Biochemist: The target is a DUF2789 domain-containing protein from Moraxella, with this sequence: MLGDVEYTINELFAQLGLDDSDEAIEQFIKTHQLPGDVMLNQADFWNEKQKAFLNEEWRRDAVWSLVIDDLNERLHKEAM

The starting binder is an antibody Fv: VH: QITLKESGPTLVKPTQTLTLTCTVSGFSLTDYMLHWIRQPPGKALEWLGVIRLKDRKSYNAAFMSRLTITKDNSKNQVVLTMNNMDPVDTATYYCARGEPIDPNIIYWGQGTLVTVSS VL: DIQMTQSPSSLSASVGDRVTITCKASQDVTKYVAWYQQKPGKAPKLLIYDASNRFTGVPDRFSGSGYGTDFTFTISSLQPEDIATYFCQQNVNQQLTFGQGTKLEIK

Here is the predicted structure of the unmutated complex.
């Protein structure tokens, strides 16, 4: 049975066990900017479960990879 | 049954643009990532980039200003374009399939040597 | 980006010897390291993936271990057909990087 799951940045934050409100997400992005040589899944601020999820979804190019790409981009640039 | 084959020029002059084509068979390009990897003679493998599912692309930062990867699913082809070739770009160029569930590289093309010299 | 530093760069051993090659990642790659064998004029062949898993059809004399940044590849009893260059490679984020290779020769 196929569910119609919405793959949004809010749902990604929920999957990561984080506050998924728009305000919390914007604050997270502002305060967790990464150096250009550190990819999102290599960041020190993830716990092991969060890192494992990001690693598997991103490296497999799985269904979350588009949203993870967008988050990575926003963590390396000023977010709007 | 699964094959990848690189084709294109074997000799390129400095400053010219290299275009290589990877022709695949035995699988659909809509289901797999395709990498381009090169190996200068006697040296380490260098990853150039990947065309991912839904045509998203990732490039090695050292090459991204002069590198383009495109694909045509109907022709079973992935194309590498690399501008402004230099003698240091002399290498064997491989295309290789990225596995979707366990993204290791199992299937490689035979490689094509591209020499860049005046 | 993530550098993979491989050691030694060349190695000479006798048939039957235990051979060990190491690879160090510049950043945490968890388990996502593969080992390849490459013979002259040929594309690399996958031997080990996810640090310790032998790929299908790979003889059990080949093994790997490690997690995080330090990885080891071992041939338990060297055979004549194992003459090749061996590479480690990380794929934690699809930004692949390879070790410089270890050329293995038989004495």
């Amino acid at each position: 049975m196929l569910g119609d799951v919405e793959y949004t940045i809010n749902e990604l934050f929920a999957q990561l066990g984080l506050d998924d409100s728009d305000e919390a997400i914007e604050q997270f992005i502002k305060t967790h900017q990464l150096p250009g040589d550190v990819m999102l899944n290599q960041a020190d601020f993830w716990n092991e479960k969060q890192k494992a999820f990001l690693n598997e979804e991103w490296r497999r190019d799985a269904v979350w990879s588009l949203v993870i790409d967008d988050l990575n981009e926003r963590l390396h640039k000023e977010a709007m | 049954q699964i094959t990848l084959k690189e084709s294109g020029p074997t000799l390129v002059k400095p400053t010219q643009t290299l275009t290589l084509t990877c022709t695949v068979s035995g699988f659909s390009l809509t289901d797999y990532m395709l990498h381009w990897i090169r190996q200068p003679p006697g040296k380490a493998l260098e990853w150039l980039g990947v065309i991912r599912l839904k045509d998203r692309k990732s490039y090695n930062a050292a090459f991204m200003s002069r590198l383009t990867i495109t694909k045509d699913n109907s022709k079973n082809q992935v194309v590498l374009t690399m501008n402004n070739m230099d003698p240091v770009d002399t290498a064997t160029y491989y295309c290789a399939r990225g596995e979707p569930i366990d993204p290791n590289i199992i299937y490689w093309g035979q490689g094509t040597l591209v020499t860049v010299s005046s | 980006d993530i550098q993979m530093t491989q050691s030694p760069s060349s190695l000479s051993a006798s048939v039957g010897d235990r051979v060990t090659i190491t690879c160090k990642a510049s950043q945490d790659v968890t388990k996502y390291v593969a080992w390849y064998q490459q013979k002259p004029g040929k594309a690399p062949k996958l031997l080990i993936y996810d640090a310790s898993n032998r790929f299908t059809g790979v003889p059990d004399r080949f093994s790997g271990s490690g997690y995080g940044t330090d990885f080891t590849f071992t041939i338990s009893s060297l055979q004549p057909e194992d003459i090749a260059t061996y590479f480690c490679q990380q794929n934690v984020n699809q930004q692949l990087t390879f070790g410089q290779g270890t050329k293995l020769e038989i004495k």

Which part of the target matters here?

Structural biologist: The site spans helices and loops, mainly within target Gly36 to Gln42 and Asn55 to Glu73. Numbering runs sequentially along each chain, not by an antibody scheme, and I call the binder's residues heavy or light. All the structures and binding effects we discuss are computed predictions, not measurements.

Biochemist: I'm thinking about heavy proline 103 to alanine in CDR-H3, with light valine 92 to asparagine in CDR-L3. Worth it?

Structural biologist: The starting binder has no reliable placement on the target, so the old residues' contacts are unknown. For binding, no: little change is expected. This design cannot be placed either. The parent sequence, meaning the best so far and the basis for each comparison, stays as it is.

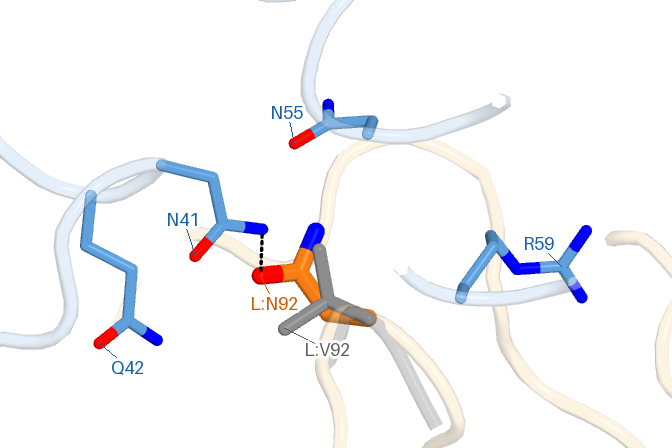
Light valine 92 to asparagine, with the old side chain gray, the new one orange, and target Asn41, Gln42, Asn55 and Arg59 blue. Here and below, any dashes link polar atoms that lie close in one sampled model; the text follows the consensus of the predictions, so the two can differ.

Biochemist: Would I regret ordering heavy proline 103 to isoleucine, light tyrosine 32 to lysine in CDR-L1, and light valine 92 to alanine?

Structural biologist: Again I have no trustworthy starting contacts. You probably would, as predicted binding gets worse. The pose remains too uncertain to say why.

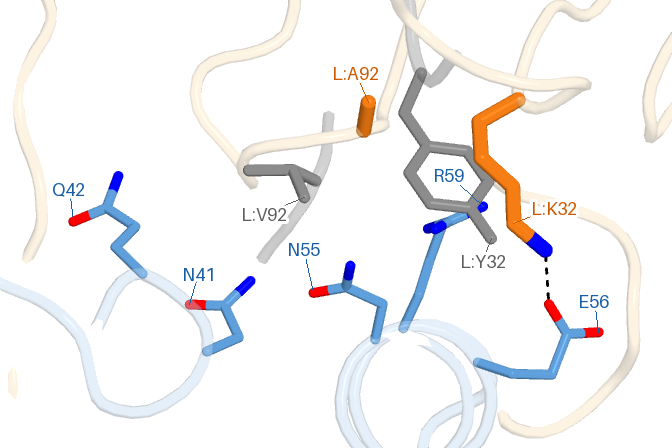
Light tyrosine 32 to lysine and valine 92 to alanine, with target Asn41, Asn55, Glu56 and Arg59.

Biochemist: Say whether heavy arginine 52 to serine in CDR-H2, with light glutamine 94 to lysine in CDR-L3, hurts or helps.

Structural biologist: Neither old residue has a partner I can assign. The pair hurts predicted binding, and without a dependable pose I cannot explain the loss.

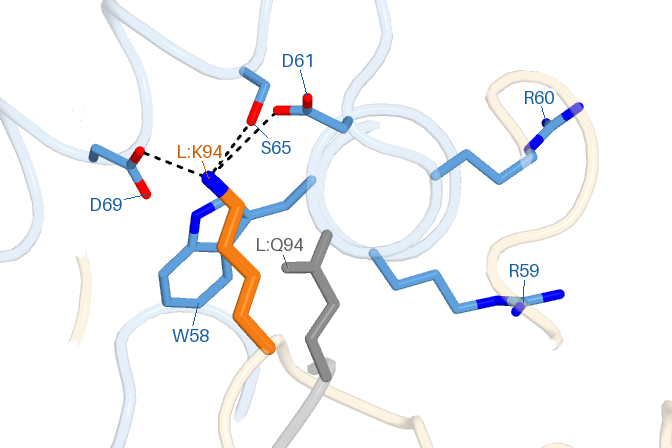
Light glutamine 94 to lysine, with target Trp58 through Asp61, Ser65 and Asp69.

Biochemist: Would heavy proline 103 to alanine alone compromise the hold on the target?

Structural biologist: The proline's contacts are unresolved, but that's unlikely; the modelled hold stays about the same. Removing the ring does not settle the pose, and the edit is dropped.

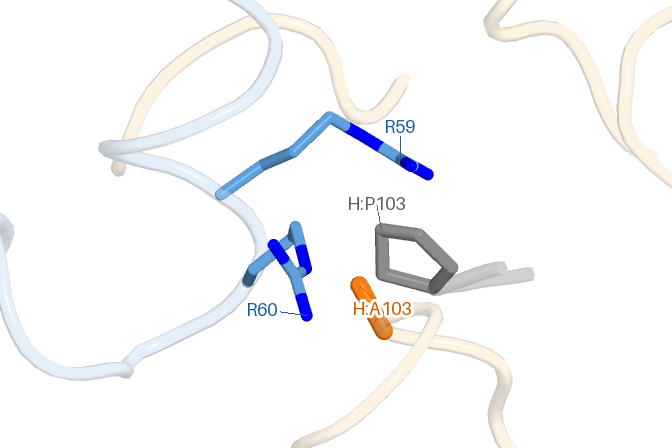
Heavy proline 103 to alanine, with target Arg59 and Arg60.

Biochemist: Any binding penalty from light aspartate 50 to isoleucine in CDR-L2 and light asparagine 91 to proline in CDR-L3?

Structural biologist: Their original partners are unclear too. Yes, a penalty is predicted. One edit removes a charge and the other restricts the backbone, but no reliable structure links either to the result.

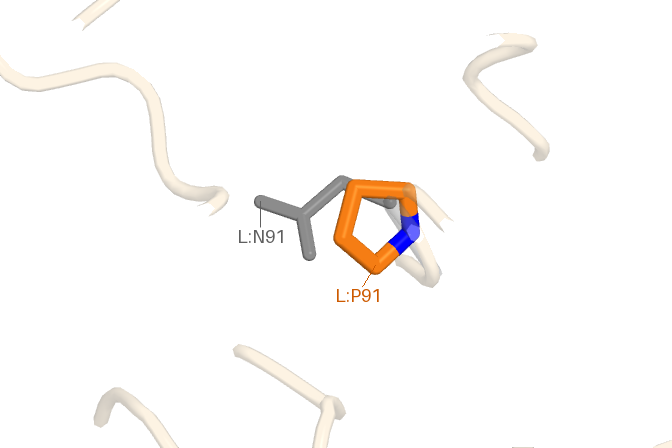
Light asparagine 91 to proline, with the old binder laid onto the new pose and no target residue close enough to draw.

Biochemist: Does heavy methionine 33 to arginine in CDR-H1, with heavy serine 58 to tyrosine in CDR-H2, reduce affinity?

Structural biologist: Neither starts with defined contacts. No, predicted affinity rises greatly, and this becomes the parent sequence. There is now a credible pose. Heavy Arg33 forms a salt bridge with target Asp61 and a hydrogen bond to the backbone of target Arg59. Heavy Tyr58 rests against target Met39 and Trp58 and hydrogen-bonds to target Asp69. A positive charge meeting an acid and a ring covering nonpolar surface both plausibly help, though I cannot divide the credit.

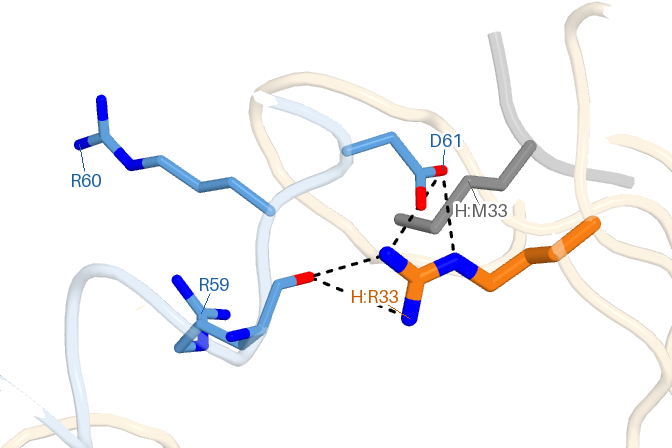
Heavy methionine 33 to arginine, with target Arg59, Arg60 and Asp61.

Biochemist: Is heavy arginine 52 to histidine, with heavy tyrosine 58 to asparagine, worth trying?

Structural biologist: Heavy Arg52 pairs with target Asp61 and Asp69 and hydrogen-bonds to the backbone of target Trp58 and Arg60; heavy Tyr58 sits as just described. Probably not: binding is predicted to fall sharply. The pose becomes uncertain again, perhaps because the shorter replacements cannot supply the same charge and packing.

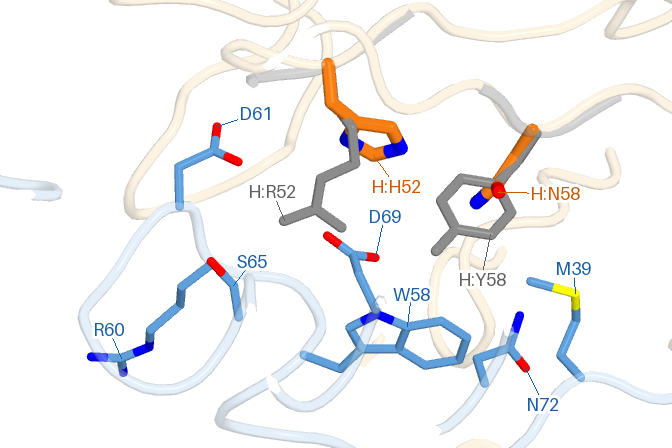
Heavy arginine 52 to histidine and tyrosine 58 to asparagine, laid onto the earlier pose, with target Met39, Trp58, Asp61 and Asp69.

Biochemist: Would I regret heavy isoleucine 101 to glutamate in CDR-H3, plus light valine 92 to isoleucine?

Structural biologist: Heavy Ile101 only grazes target Arg60. Light Val92 lies against target Asn55, and its backbone hydrogen-bonds to target Asn41. No, predicted binding improves, and both edits enter the parent sequence. The new residues make much the same contacts, while heavy Tyr58 gains packing against target Asp69 and heavy Pro100 loses it against target Asp61. Glutamate may suit the positive charge of target Arg60, but the contacts don't clearly explain the gain.

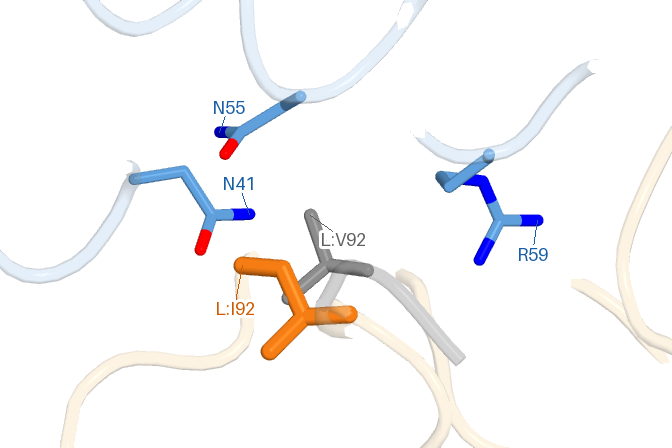
Light valine 92 to isoleucine, with target Asn41, Asn55 and Arg59.

Biochemist: Does heavy proline 103 to glycine hurt or help?

Structural biologist: In this parent sequence the proline leans on target Arg59. The edit helps predicted binding and is kept. Heavy Gly103 makes a backbone-to-backbone hydrogen bond with that arginine, and the backbone of heavy Asp102 also bonds to it, while that of light Asn91 lets go. Glycine's flexibility may let the loop settle better. The alanine and isoleucine designs lack a defined pose, so they are poor comparisons.

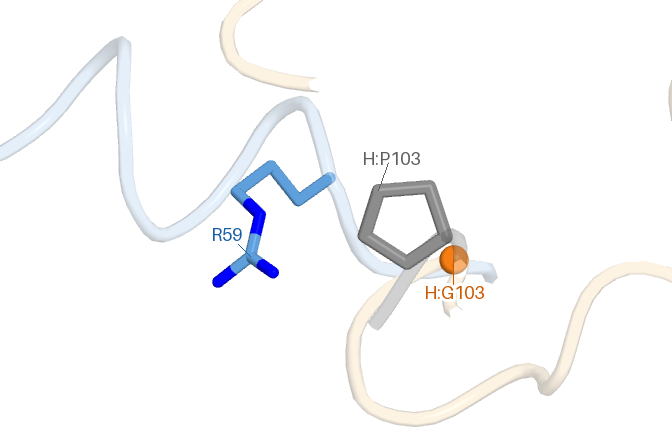
Heavy proline 103 to glycine, with target Arg59.

Biochemist: Take light threonine 30 to valine in CDR-L1, with light glutamine 95 to arginine and leucine 96 to tyrosine in CDR-L3. Would they compromise the hold?

Structural biologist: Light Thr30 brushes target Asn55, light Gln95 rests on target Met39, and light Leu96 has no consistent partner. Unlikely; the hold is predicted to tighten, and all three are carried forward. Light Arg95 keeps that packing and hydrogen-bonds to the backbone of target Gly36, while the other two gain no contacts. Nearby, light Lys31 and Tyr32 gain a salt bridge and packing, respectively, with target Glu56. These additions may outweigh the costs at target Arg59, which loses hydrogen bonds to heavy Gly103 and light Asn91 and now has the like charge of light Lys31 close by.

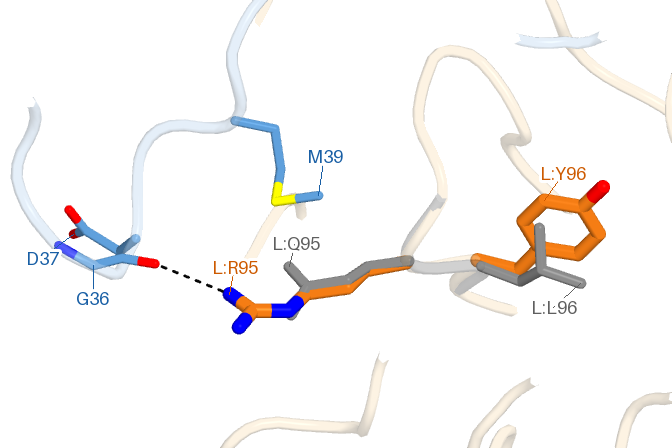
Light glutamine 95 to arginine and leucine 96 to tyrosine, with target Gly36, Asp37 and Met39.

Biochemist: Any penalty from heavy arginine 33 to methionine and heavy glycine 103 to proline?

Structural biologist: Heavy Arg33 holds target Asp61 and the backbone of target Arg59, which heavy Gly103 now only skims. Yes, a large predicted penalty. Proline regains its packing on target Arg59, but methionine hardly reaches target Asp61, and heavy Asp102 loses its backbone bond. The missing salt bridge is a likely contributor, though the stiffer loop may share the blame.

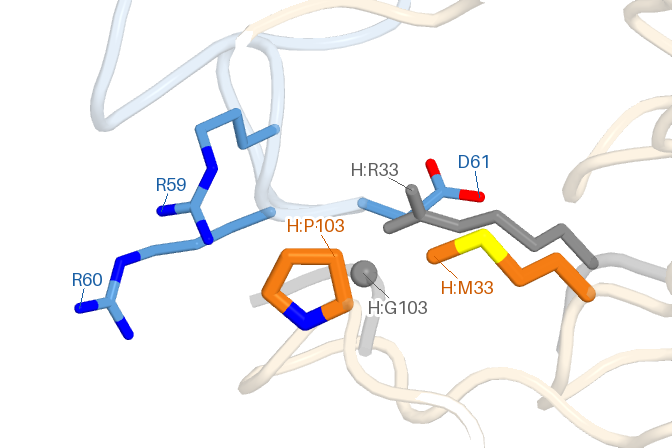
Heavy arginine 33 to methionine and glycine 103 to proline, with target Arg59, Arg60 and Asp61.

Biochemist: Does heavy proline 100 to threonine, in CDR-H3, reduce affinity?

Structural biologist: The proline hydrogen-bonds to target Asp61, backbone to backbone. No, computed affinity seems steady, so the parent sequence stands. Threonine keeps the bond and adds packing on the same aspartate. A main-chain contact can presumably tolerate different side chains.

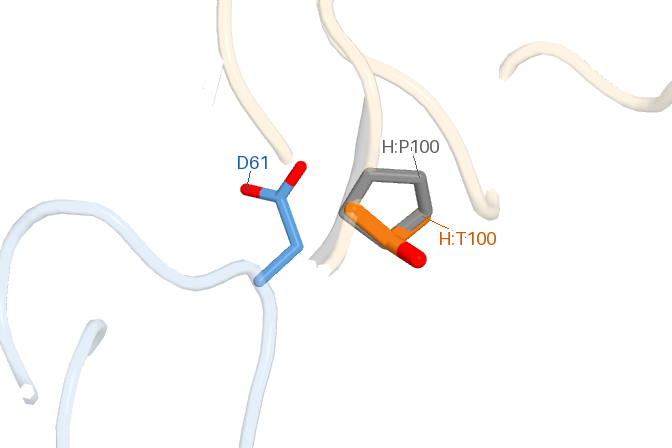
Heavy proline 100 to threonine, with target Asp61.

Biochemist: How about heavy tyrosine 58 to serine, heavy proline 100 to lysine and light tyrosine 96 to leucine? Worth it?

Structural biologist: Heavy Tyr58 covers target Met39, Trp58 and Asp69, heavy Pro100 has its backbone bond, and light Tyr96 makes no lasting target contact. Probably not; a steep fall in binding is predicted. Serine loses the tyrosine's contacts, lysine loses the backbone bond and just brushes target Arg59 through Asp61, and leucine remains unengaged. Heavy Arg52 also loses its bonds to the target backbone. Removing the heavy Tyr58 ring probably matters, but this design doesn't isolate it.

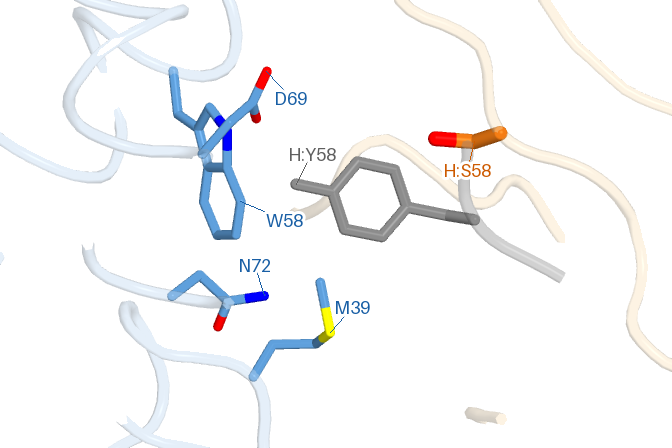
Heavy tyrosine 58 to serine, with target Met39, Trp58, Asp69 and Asn72.

Biochemist: Is heavy arginine 52 to serine, with light tyrosine 32 to arginine, something I'd regret ordering?

Structural biologist: Heavy Arg52 bridges target Asp61 and Asp69. Light Tyr32 lies across target Asn55, Glu56 and Arg59, hydrogen-bonding to the glutamate. Probably; predicted binding gets far worse. Serine has no persistent contact. Light Arg32 pairs with target Glu56 and bonds to the backbone of target Asn55, but brings positive charge beside target Arg59. Both the lost bridges and that repulsion could contribute.

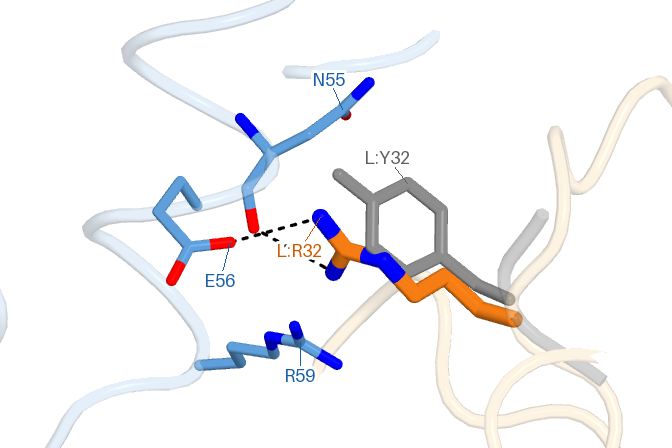
Light tyrosine 32 to arginine, with target Asn55, Glu56 and Arg59.

Biochemist: Say whether this hurts or helps: heavy leucine 53 to asparagine in CDR-H2, heavy proline 100 to tyrosine, and light lysine 31 to histidine in CDR-L1.

Structural biologist: Both heavy residues touch target Asp61, and light Lys31 pairs with target Glu56 near target Arg59. Neither, by prediction, so the edits are not kept. Heavy Asn53 adds a bond to the backbone of target Asp61, and heavy Tyr100 packs against target Met1, Asp61 and Ala62. Light His31 gives up both the salt bridge and the repulsion. Gains and losses may cancel.

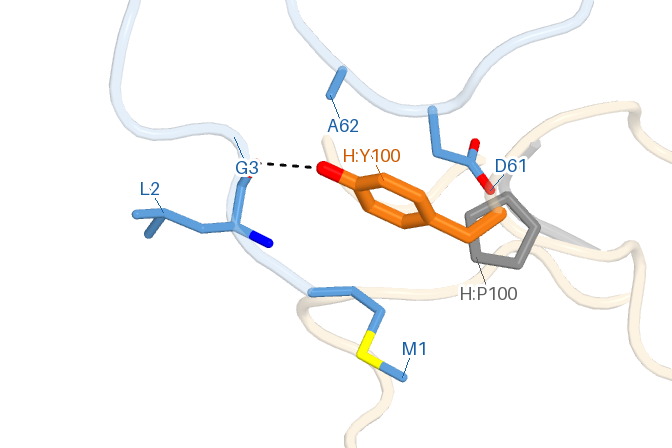
Heavy proline 100 to tyrosine, with target Met1, Leu2, Gly3, Asp61 and Ala62.

Biochemist: Would heavy leucine 53 to valine, with heavy proline 100 to tyrosine, compromise the hold?

Structural biologist: The leucine rests on target Asp61, and the proline bonds to its backbone. Unlikely; the expected hold is about the same, and the parent sequence stays. Both contacts survive, while valine reaches target Leu2 and tyrosine target Met1. Extra packing at the target's N-terminus seems to add little.

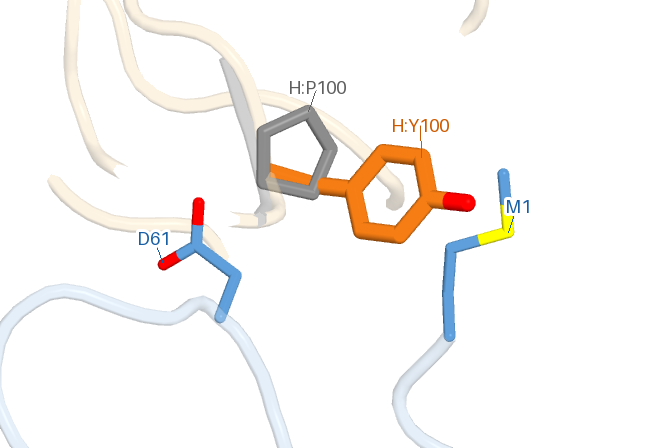
Heavy proline 100 to tyrosine, with target Met1 and Asp61.

Biochemist: Any penalty from heavy arginine 52 to tyrosine alone?

Structural biologist: That arginine ties together target Asp61, Asp69 and the backbone of Trp58 and Arg60. Yes, the predicted penalty is large. Tyrosine packs against and hydrogen-bonds to target Asp69, but loses the salt bridges and backbone bonds. As a lone edit, it suggests that this acidic spot needs arginine's charge and spread of hydrogen-bond donors, which also fits the serine and histidine designs.

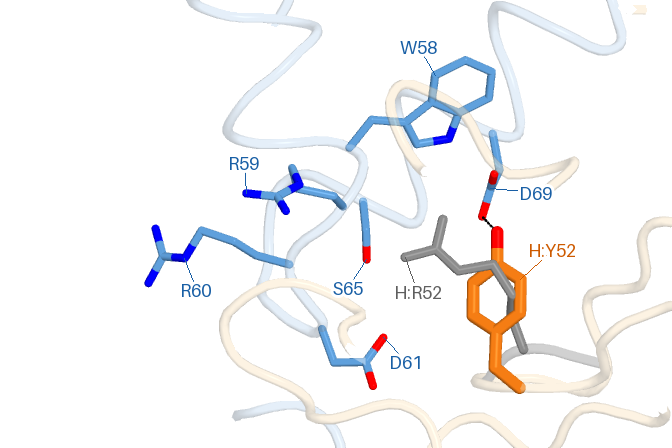
Heavy arginine 52 to tyrosine, with target Trp58 through Asp61, Ser65 and Asp69.

Biochemist: Does light glutamine 94 to tryptophan reduce affinity?

Structural biologist: The glutamine lies against target Trp58 and hydrogen-bonds to its backbone. Yes, predicted affinity decreases. Tryptophan keeps those contacts and adds packing on target Arg59, but heavy Arg52 loses its bonds to the target backbone. The bulky ring may disturb that network.

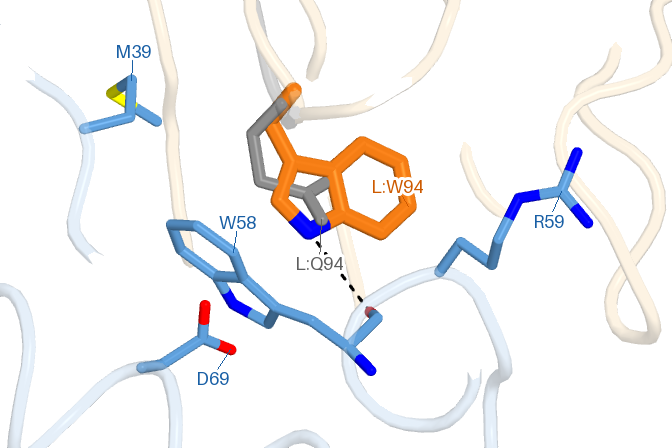
Light glutamine 94 to tryptophan, with target Met39, Trp58, Arg59 and Asp69.

Biochemist: Which design comes out best overall?

Structural biologist: The current parent sequence, carrying heavy Arg33, Tyr58, Glu101 and Gly103 and light Val30, Ile92, Arg95 and Tyr96. It has a confidently modelled interface and is predicted to bind far better than the start. Its sequence is: VH: QITLKESGPTLVKPTQTLTLTCTVSGFSLTDYRLHWIRQPPGKALEWLGVIRLKDRKYYNAAFMSRLTITKDNSKNQVVLTMNNMDPVDTATYYCARGEPEDGNIIYWGQGTLVTVSS VL: DIQMTQSPSSLSASVGDRVTITCKASQDVVKYVAWYQQKPGKAPKLLIYDASNRFTGVPDRFSGSGYGTDFTFTISSLQPEDIATYFCQQNINQRYTFGQGTKLEIK

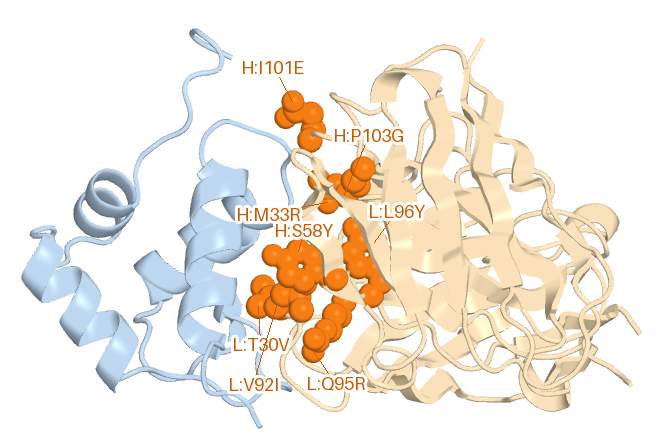
The whole final complex, with the target pale blue, the binder pale orange, and side chains that differ from the start as orange spheres.

Biochemist: So what does this target want from a binder?

Structural biologist: The predictions favor arginines at heavy 33 and 52, which between them meet target Asp61, Asp69 and the nearby backbone, and a tyrosine at heavy 58 that covers target Met39 and Trp58 while bonding to Asp69. Of these, only heavy Arg52 has the support of a lone edit. Flexible glycine is favored over proline at heavy 103.

Around that core, the model pairs heavy Arg56 with target Glu73, light Asp50 with target Arg59 and, in the final structure, heavy Glu101 with target Arg60. Light Tyr32 supplies a ring and a hydrogen bond at target Glu56, while the long polar side chains of light Gln94 and Arg95 reach the target backbone.

Heavy 53 and 100 tolerate some variety in designs that keep the backbone bond to target Asp61, but extra packing there brings no predicted gain. The predictions argue against replacing the central arginines, shrinking heavy Tyr58 or putting a bulky ring at light 94, and, less certainly, against positive charge at light 32.